# Nanobody substitutions against an archaeal cupin domain

The site on this archaeal cupin type-2 domain-containing protein posed a mixed chemical problem. Its strands and loops placed aromatic and aliphatic side chains among threonines, serines and acidic residues, so a binder had to cover greasy surface without leaving polar groups buried and unpaired. All structures and binding effects described here were model predictions, and experiments might show otherwise.

Target sequence: MSEEVLEKVTGQGVEVLFKRSRKPEKVDGRKTELIRYGDLVPDNMKRPDGETLKLIRGDGFSIELSKRRSTMPYWHRNMDYDEVIICISGEATWITEDGEFKLKAGEMLLIPRGIAHTASSSEDSNYVAIEVKSKVPLALVQR

Starting nanobody (VHH) sequence: DVQLQASGGGSVQAGGSLRLSCVASQNIFSNYIVGWYRQVPGSQRERVALIGGDLIVYAGSVEGRFTISRDNAKNSIYLQMNNLKPEDSAVYYCRALLDRFYWGQGTQVTVSS

Backbone model:
Amino acid sequence: MSEEVLEKVTGQGVEVLFKRSRKPEKVDGRKTELIRYGDLVPDNMKRPDGETLKLIRGDGFSIELSKRRSTMPYWHRNMDYDEVIICISGEATWITEDGEFKLKAGEMLLIPRGIAHTASSSEDSNYVAIEVKSKVPLALVQR
Amino acid sequence: DVQLQASGGGSVQAGGSLRLSCVASQNIFSNYIVGWYRQVPGSQRERVALIGGDLIVYAGSVEGRFTISRDNAKNSIYLQMNNLKPEDSAVYYCRALLDRFYWGQGTQVTVSS
């Protein structure tokens, strides 16, 4: 059961208490980290079969940087992970066994595990994307 | 620079068959993702069939009626189109995915009622 936690805010001689559904806890020396990926160069920026650059990892989870500039000329599938591709700038064409998508800034693509896919972008596109991989199954939130 | 030449289009009555061919200027069909797209005037090109490695995919509207195949010795891919419908009328293009997209010239398929 979540414990309610009150946060005290003071001003002008009045205390205001806020309820929280969970008591804040500091986790073992963890601190806020800023990651600047603008100058990072993933291998897939340099060669068609290059890998993305891992930025954040967790148990069965990763957040990775992609700056693809070419076509990966082979099918790829991940049998262990669902993937989410989040386009930050530029565009790339994603070809999957069940569809074809021109992914642009402000869009994301969910590729379930086992789905064959490949991607193409160009030098002129300046494509940048964040890729999330998760062992825990992912599904769209129904709307 | 890769060049693709599609051929085999023509006119046929509904229920008929046609076979399209696409020849590449280089030996590219053995391992690369290649296949067929079609376009009706006023629409974007739509995928018909792709083959790459051991994976073959078809558009749902043609599955069971069309068969993609390749002959690496002839640097060619084929699309066997059976039980053709008027809805299959379009310009058909072959496509290859290497360092970029390569498209062949279109070949017209016309299916009459």

Residues were numbered sequentially along each chain, with no antibody numbering scheme. Each mutant was built on the running best, initially the starting nanobody, and compared with it. All substitutions were in the binder.

## Tyr32Asn

The predicted grip of the CDR1 mutant Tyr32Asn was looser than that of the starting design. The tyrosine had rested against target Pro73, which the asparagine only grazed. Aromatic faces stack well on proline rings, and a small amide probably could not replace that surface.

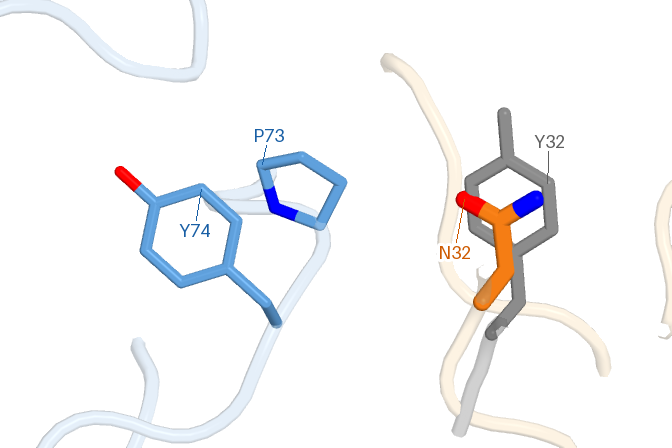
Tyr32Asn beside target Pro73 and Tyr74, with the old side chain gray, the new one orange and target residues blue. Throughout, dashed lines are the polar contacts of just the one model drawn; the discussion ignores those that don't recur across predictions.

## Leu55Tyr and Asp99Tyr

Put simply, Leu55Tyr in CDR2 with Asp99Tyr in CDR3 was predicted to make the binder stick much less tightly. Leu55 had leaned on target Trp75, while Asp99 had hydrogen-bonded through its backbone to target Thr71. The mutant could not be placed reliably. Either new ring may have been too bulky.

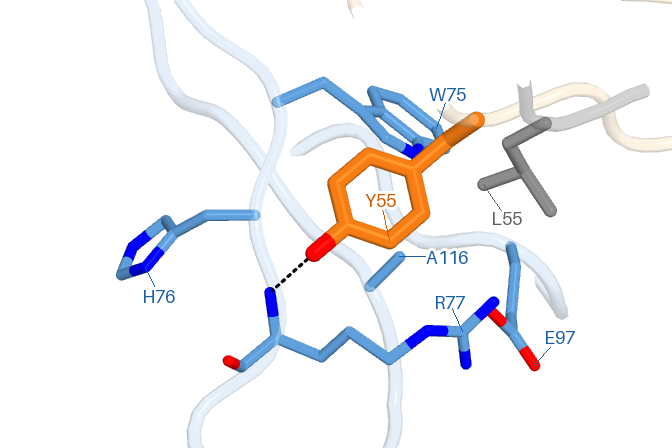
Leu55Tyr with target Trp75, Arg77 and Glu97.

## Leu55Arg and Leu97Met

Leu55Arg and the CDR3 substitution Leu97Met were modeled together and appeared to impair binding severely. The leucines had covered target Trp75 and Ile95, respectively, and no dependable complex emerged without them. A charge at a hydrophobic contact was a plausible cause, although the more flexible methionine could also have contributed.

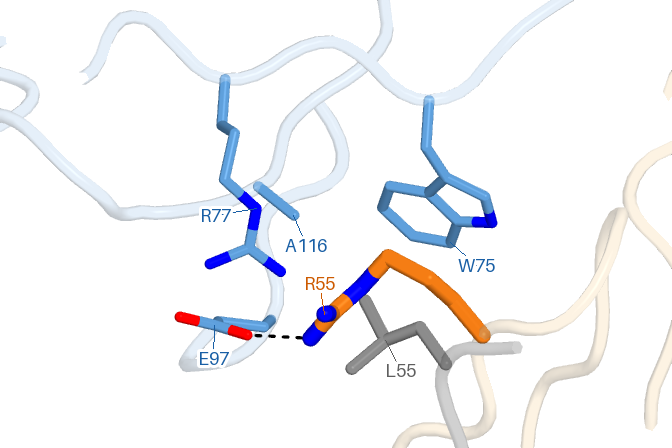
Leu55Arg with target Trp75, Arg77 and Glu97.

## Val57Ile and Phe101Met

According to the model, Val57Ile in CDR2 with Phe101Met in CDR3 likely enhanced binding. Isoleucine, one carbon larger than valine, kept the contact with target Glu97 and also reached Trp75. Methionine retained the phenylalanine's contacts with target Thr93 and Ser120 but gave up Ile95. Fuller coverage of the tryptophan may have helped, though neither substitution was tested alone. This mutant became the running best.

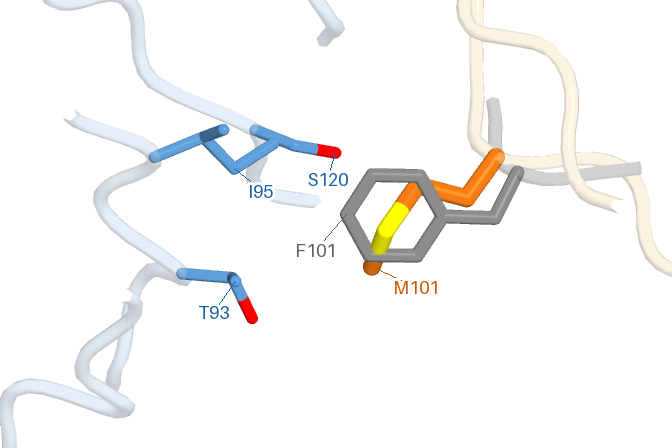
Phe101Met with target Thr93, Ile95 and Ser120.

## Asp99Lys and Met101Asn

Relative to the running best, Asp99Lys with Met101Asn seemed to disfavor complex formation strongly. Lys99 lost the backbone hydrogen bond to target Thr71, and Asn101 found no lasting partner where methionine had met target Thr93 and Ser120. The binder shifted, forming some new contacts but pulling its Tyr32 away from target Pro73 and Tyr74. Both substitutions may have loosened the hold of CDR3.

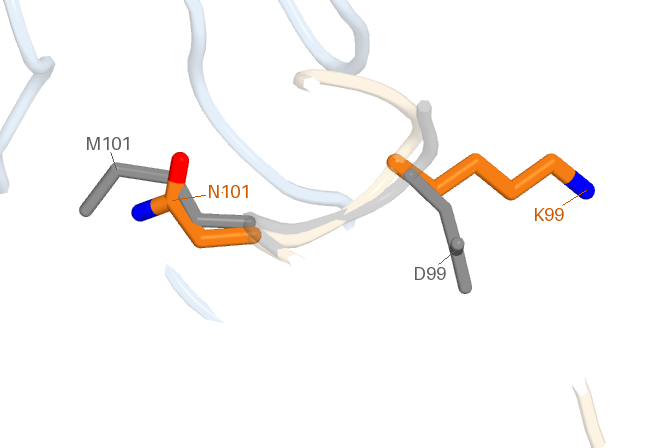
Asp99Lys and Met101Asn, with the old binder laid onto the new pose and no target residue near enough to be drawn.

## Asp99Asn

The Asp99Asn mutant's computed grip on the target was tighter than before. The backbone hydrogen bond to target Thr71 persisted, and the gains appeared in CDR1. Binder Asn31 met target Tyr74, while binder Ile33 added a backbone hydrogen bond to target Pro73 and a contact with Thr118. Binder Gly52 lost its backbone hydrogen bond to target Trp75.

An amide is similar in size to a carboxylate but cheaper to remove from water, which may have let the binder settle better on this acidic site. Asp99Asn was carried forward into the running best.

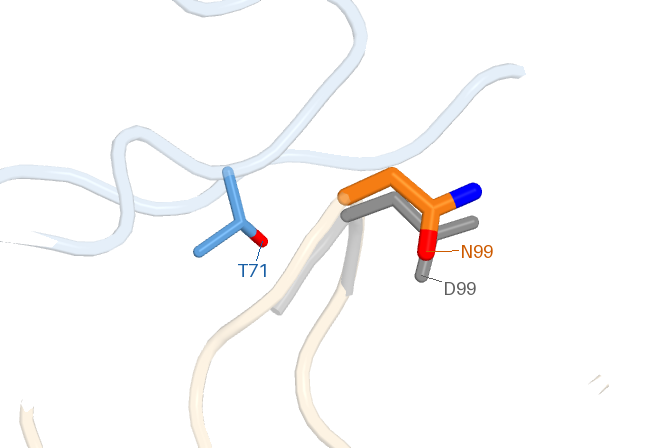
Asp99Asn beside target Thr71.

## Tyr32Ile and Ile33Tyr

Swapping two CDR1 residues through Tyr32Ile and Ile33Tyr was predicted to make the binder stick far less tightly. Ile32 no longer held target Pro73 or Tyr74. Tyr33 made hydrogen bonds to target Thr118 and the backbone of Met72 and Tyr74, but the backbone bonds from binder position 33 to target Pro73 and from binder Asn99 to target Thr71 disappeared. The new polar contacts apparently did not repay the disrupted fit.

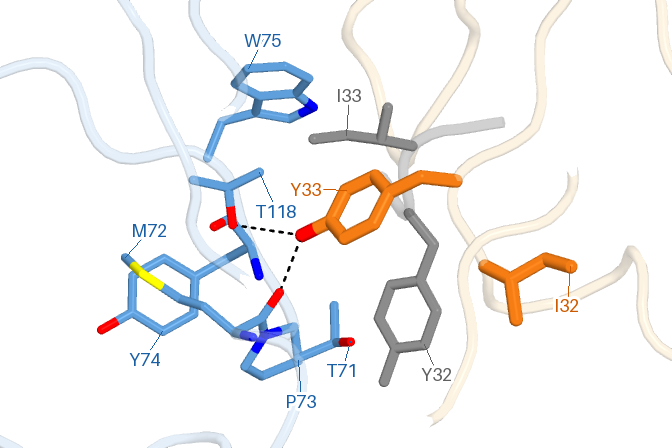
Tyr32Ile and Ile33Tyr with target Thr71, Met72, Pro73, Tyr74, Trp75 and Thr118.

## Leu50Arg

The next substitution modeled was Leu50Arg in CDR2, and it appeared to impair binding greatly. Leucine had sat against target Trp75, whereas the arginine mutant had no trustworthy placement. Arginine can stack on tryptophan, but here its length and charge probably did not suit a confined hydrophobic space.

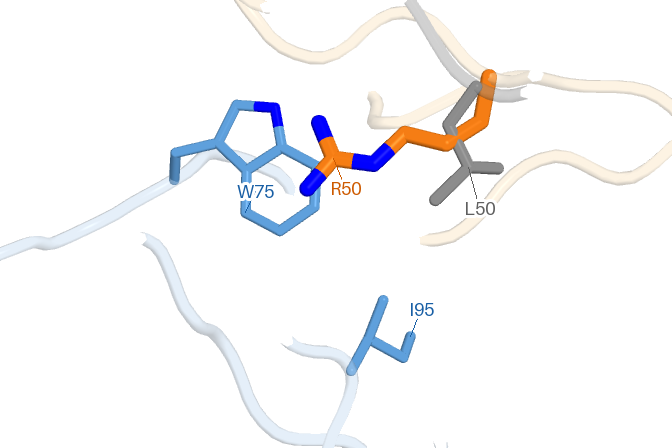
Leu50Arg laid onto the earlier design's pose, with target Trp75 and Ile95.

## Leu55Ile and Leu97His

From what the model said, Leu55Ile with Leu97His likely diminished binding by a wide margin. Ile55 still met target Trp75. His97 kept the leucine's contacts with target Thr71 and Ile95 but exchanged Pro73 for Ser120. CDR1 also lost contacts with target Tyr74 and its backbone bond to Pro73. The polar ring may have unseated that loop, although an effect of Ile55 could not be excluded.

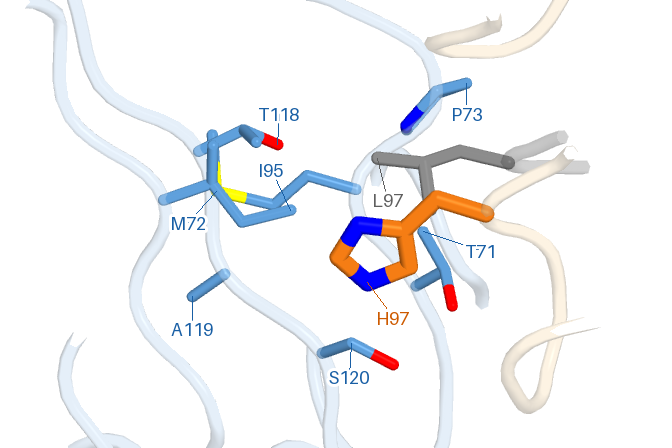
Leu97His with target Thr71, Pro73, Ile95 and Ser120.

## Tyr32Asn and Asn99Asp

Relative to the running best, Tyr32Asn with Asn99Asp seemed to disfavor the modeled complex. Asn32 merely brushed target Pro73, where tyrosine had covered both Pro73 and Tyr74. Asp99 kept the backbone bond to target Thr71. The result agreed with the earlier single substitutions, which had favored tyrosine at 32 and asparagine at 99.

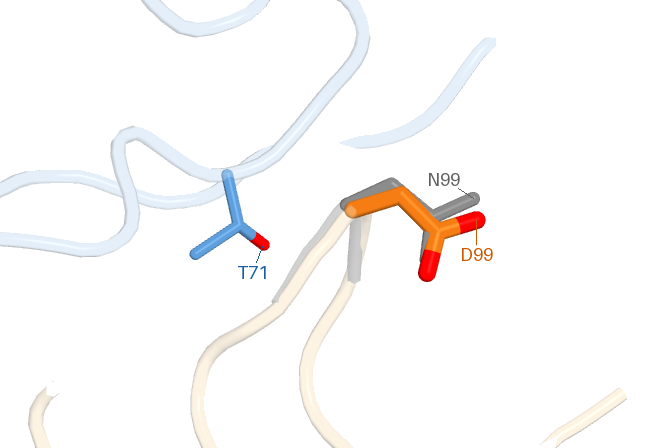
Asn99Asp beside target Thr71.

## Ile33Asn

The Ile33Asn mutant's predicted grip was much looser than before. Isoleucine had touched target Pro73, Tyr74, Trp75 and Thr118, with a backbone bond to Pro73. Asparagine retained only Trp75, to which it hydrogen-bonded, and binder Asn31 and Tyr32 lost their contacts too. A new salt bridge from binder Arg47 to target Glu100 did not compensate. The isoleucine therefore seemed to anchor CDR1.

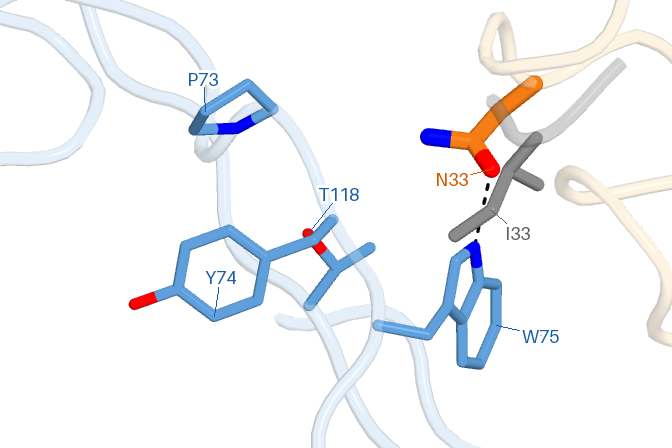
Ile33Asn with target Pro73, Tyr74, Trp75 and Thr118.

## Leu50Val

In short, Leu50Val was expected to leave the binder sticking about as tightly as before. Valine still reached target Trp75. Binder Arg47 gained a salt bridge with target Glu100, while binder Ile33 lost touch with target Thr118. Given the arginine result, position 50 appeared to need a compact hydrophobic residue, with some latitude in size. Leucine stayed in the running best.

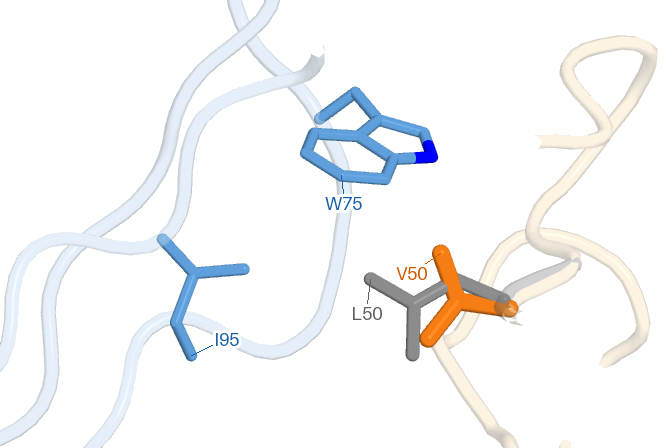
Leu50Val with target Trp75 and Ile95.

## Gly52Ser and Leu97Gln

Gly52Ser in CDR2 was modeled with Leu97Gln, and the pair appeared to impair binding severely. Gly52 had lain at the fringe of target Trp75, and Leu97 against target Thr71, Pro73 and Ile95. The mutant's position on the target was uncertain. Serine may have crowded its loop, or glutamine may have been too polar for the leucine's place.

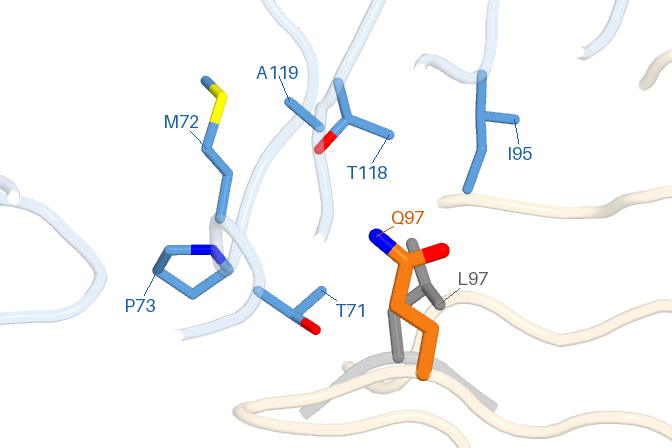
Leu97Gln with target Thr71, Pro73 and Ile95.

## Met101Tyr

The model indicated that Met101Tyr likely diminished binding sharply. Methionine had lain against target Thr93 and Ser120, and no reliable binding mode was found with tyrosine. Phenylalanine had fitted here in the starting design, so an aromatic ring alone was an unlikely explanation. The added hydroxyl may have lacked room or a partner.

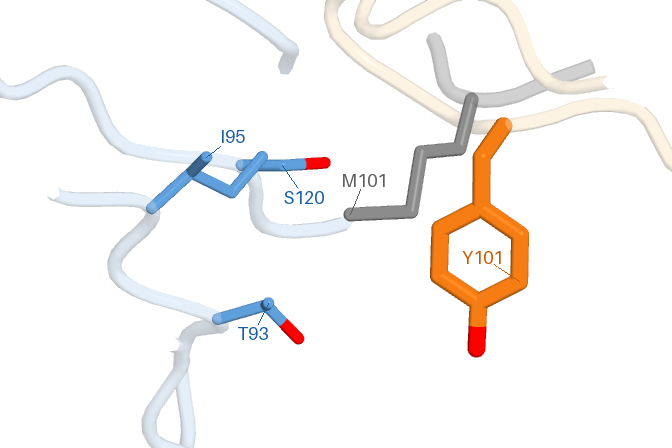
Met101Tyr laid onto the earlier design's pose, with target Thr93, Ile95 and Ser120.

## Arg100Gln

Compared with the running best, Arg100Gln in CDR3 seemed to disfavor the predicted complex. Both side chains only skimmed target Thr71, so direct contacts did not explain the loss. The arginine might have supported the loop's shape or offered longer-range attraction to the acidic site.

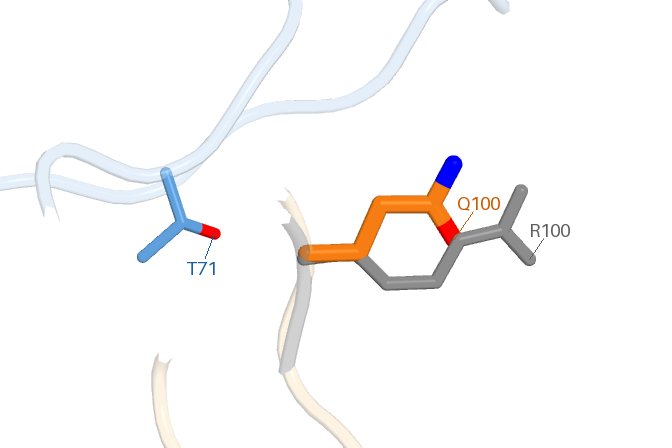
Arg100Gln beside target Thr71.

## Arg95Leu and Leu97Val

With Arg95Leu and Leu97Val in CDR3, the computed grip was far looser than before, and the complex could not be modeled with confidence. Leucine could not replace the salt bridge from binder Arg95 to target Glu100. Valine was also shorter than the leucine that had spanned target Thr71, Pro73 and Ile95. Either loss could have been responsible.

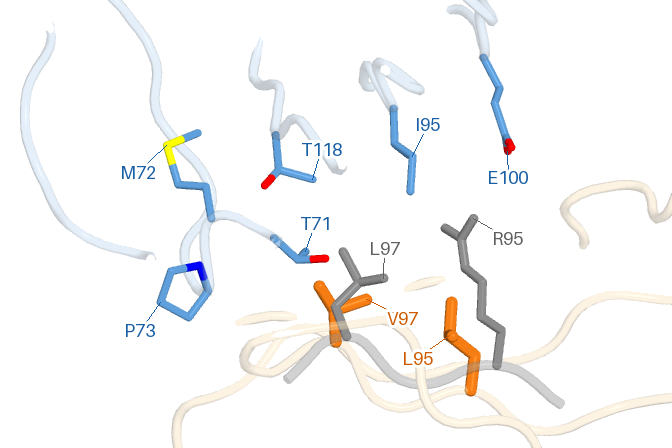
Arg95Leu and Leu97Val with target Thr71, Pro73, Ile95 and Glu100.

## Ile33Leu and Arg100Tyr

Together, Ile33Leu and Arg100Tyr were predicted to make the binder stick much less tightly, and no convincing pose emerged. Leucine branches differently from isoleucine and may have fitted poorly among target Pro73, Tyr74, Trp75 and Thr118. However, the mutant also lacked binder Arg100, whose replacement had already been costly despite its marginal contact with target Thr71.

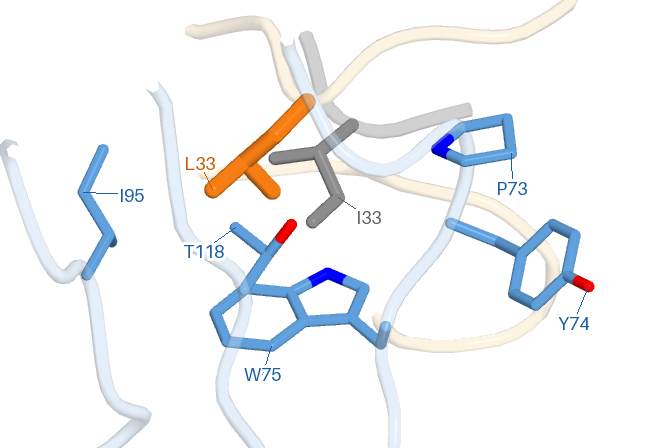
Ile33Leu with target Pro73, Tyr74, Trp75 and Thr118.

## Tyr32Phe

Modeled alone, Tyr32Phe appeared to leave binding essentially unaffected. Phenylalanine covered target Pro73 and Tyr74 as tyrosine had. Together with the asparagine and isoleucine mutants, this suggested that the ring mattered and its hydroxyl was dispensable. The running best kept tyrosine.

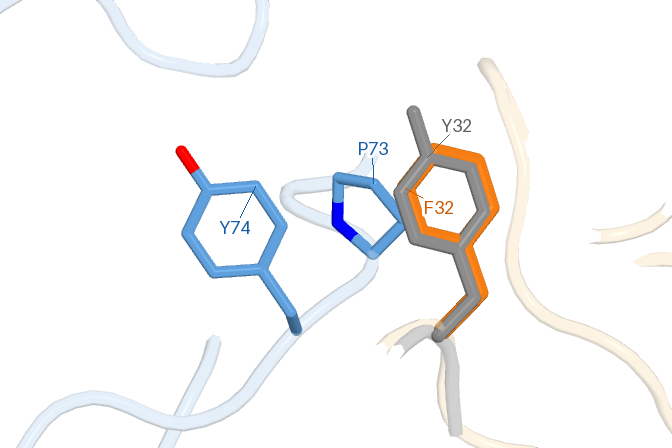
Tyr32Phe with target Pro73 and Tyr74.

## Final design

The best design overall carried Val57Ile, Asp99Asn and Phe101Met. It was predicted to bind far better than the starting nanobody, with a confidently modeled interface.

Final sequence: DVQLQASGGGSVQAGGSLRLSCVASQNIFSNYIVGWYRQVPGSQRERVALIGGDLIIYAGSVEGRFTISRDNAKNSIYLQMNNLKPEDSAVYYCRALLNRMYWGQGTQVTVSS

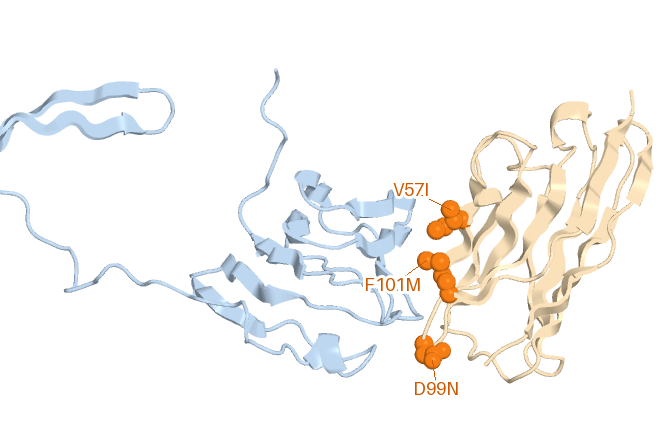
The whole final complex, with the target pale blue, the binder pale orange and side chains that differ from the start as orange spheres.

## What the predictions favored at this site

The predictions favored close hydrophobic coverage of target Pro73, Tyr74, Trp75 and Ile95. In the binder, this meant an aromatic ring at 32, isoleucine at 33, and leucine or valine at 50. Binder Leu55 and Ile57 completed the cover of Trp75, while binder Leu97 spanned target Thr71, Pro73 and Ile95. Every mutant that replaced Leu55 or Leu97 fared much worse, though always with a second substitution present.

Around that core, the modeled binder did best with neutral asparagine at 99, arginine at 100 and methionine at 101, the last supported only together with Ile57. Binder Arg95 and framework Tyr37 paired with target Glu100, and framework Arg47 hydrogen-bonded to the backbone of target Thr96 and Glu97. None of these polar anchors was tested alone.

The predictions argued against small polar residues at binder positions 32 and 33, arginine at 50, tyrosine at 101 and loss of the arginine at 100. They favored modest changes that preserved both the hydrophobic fit and the backbone hydrogen bonds to target Thr71 and Pro73.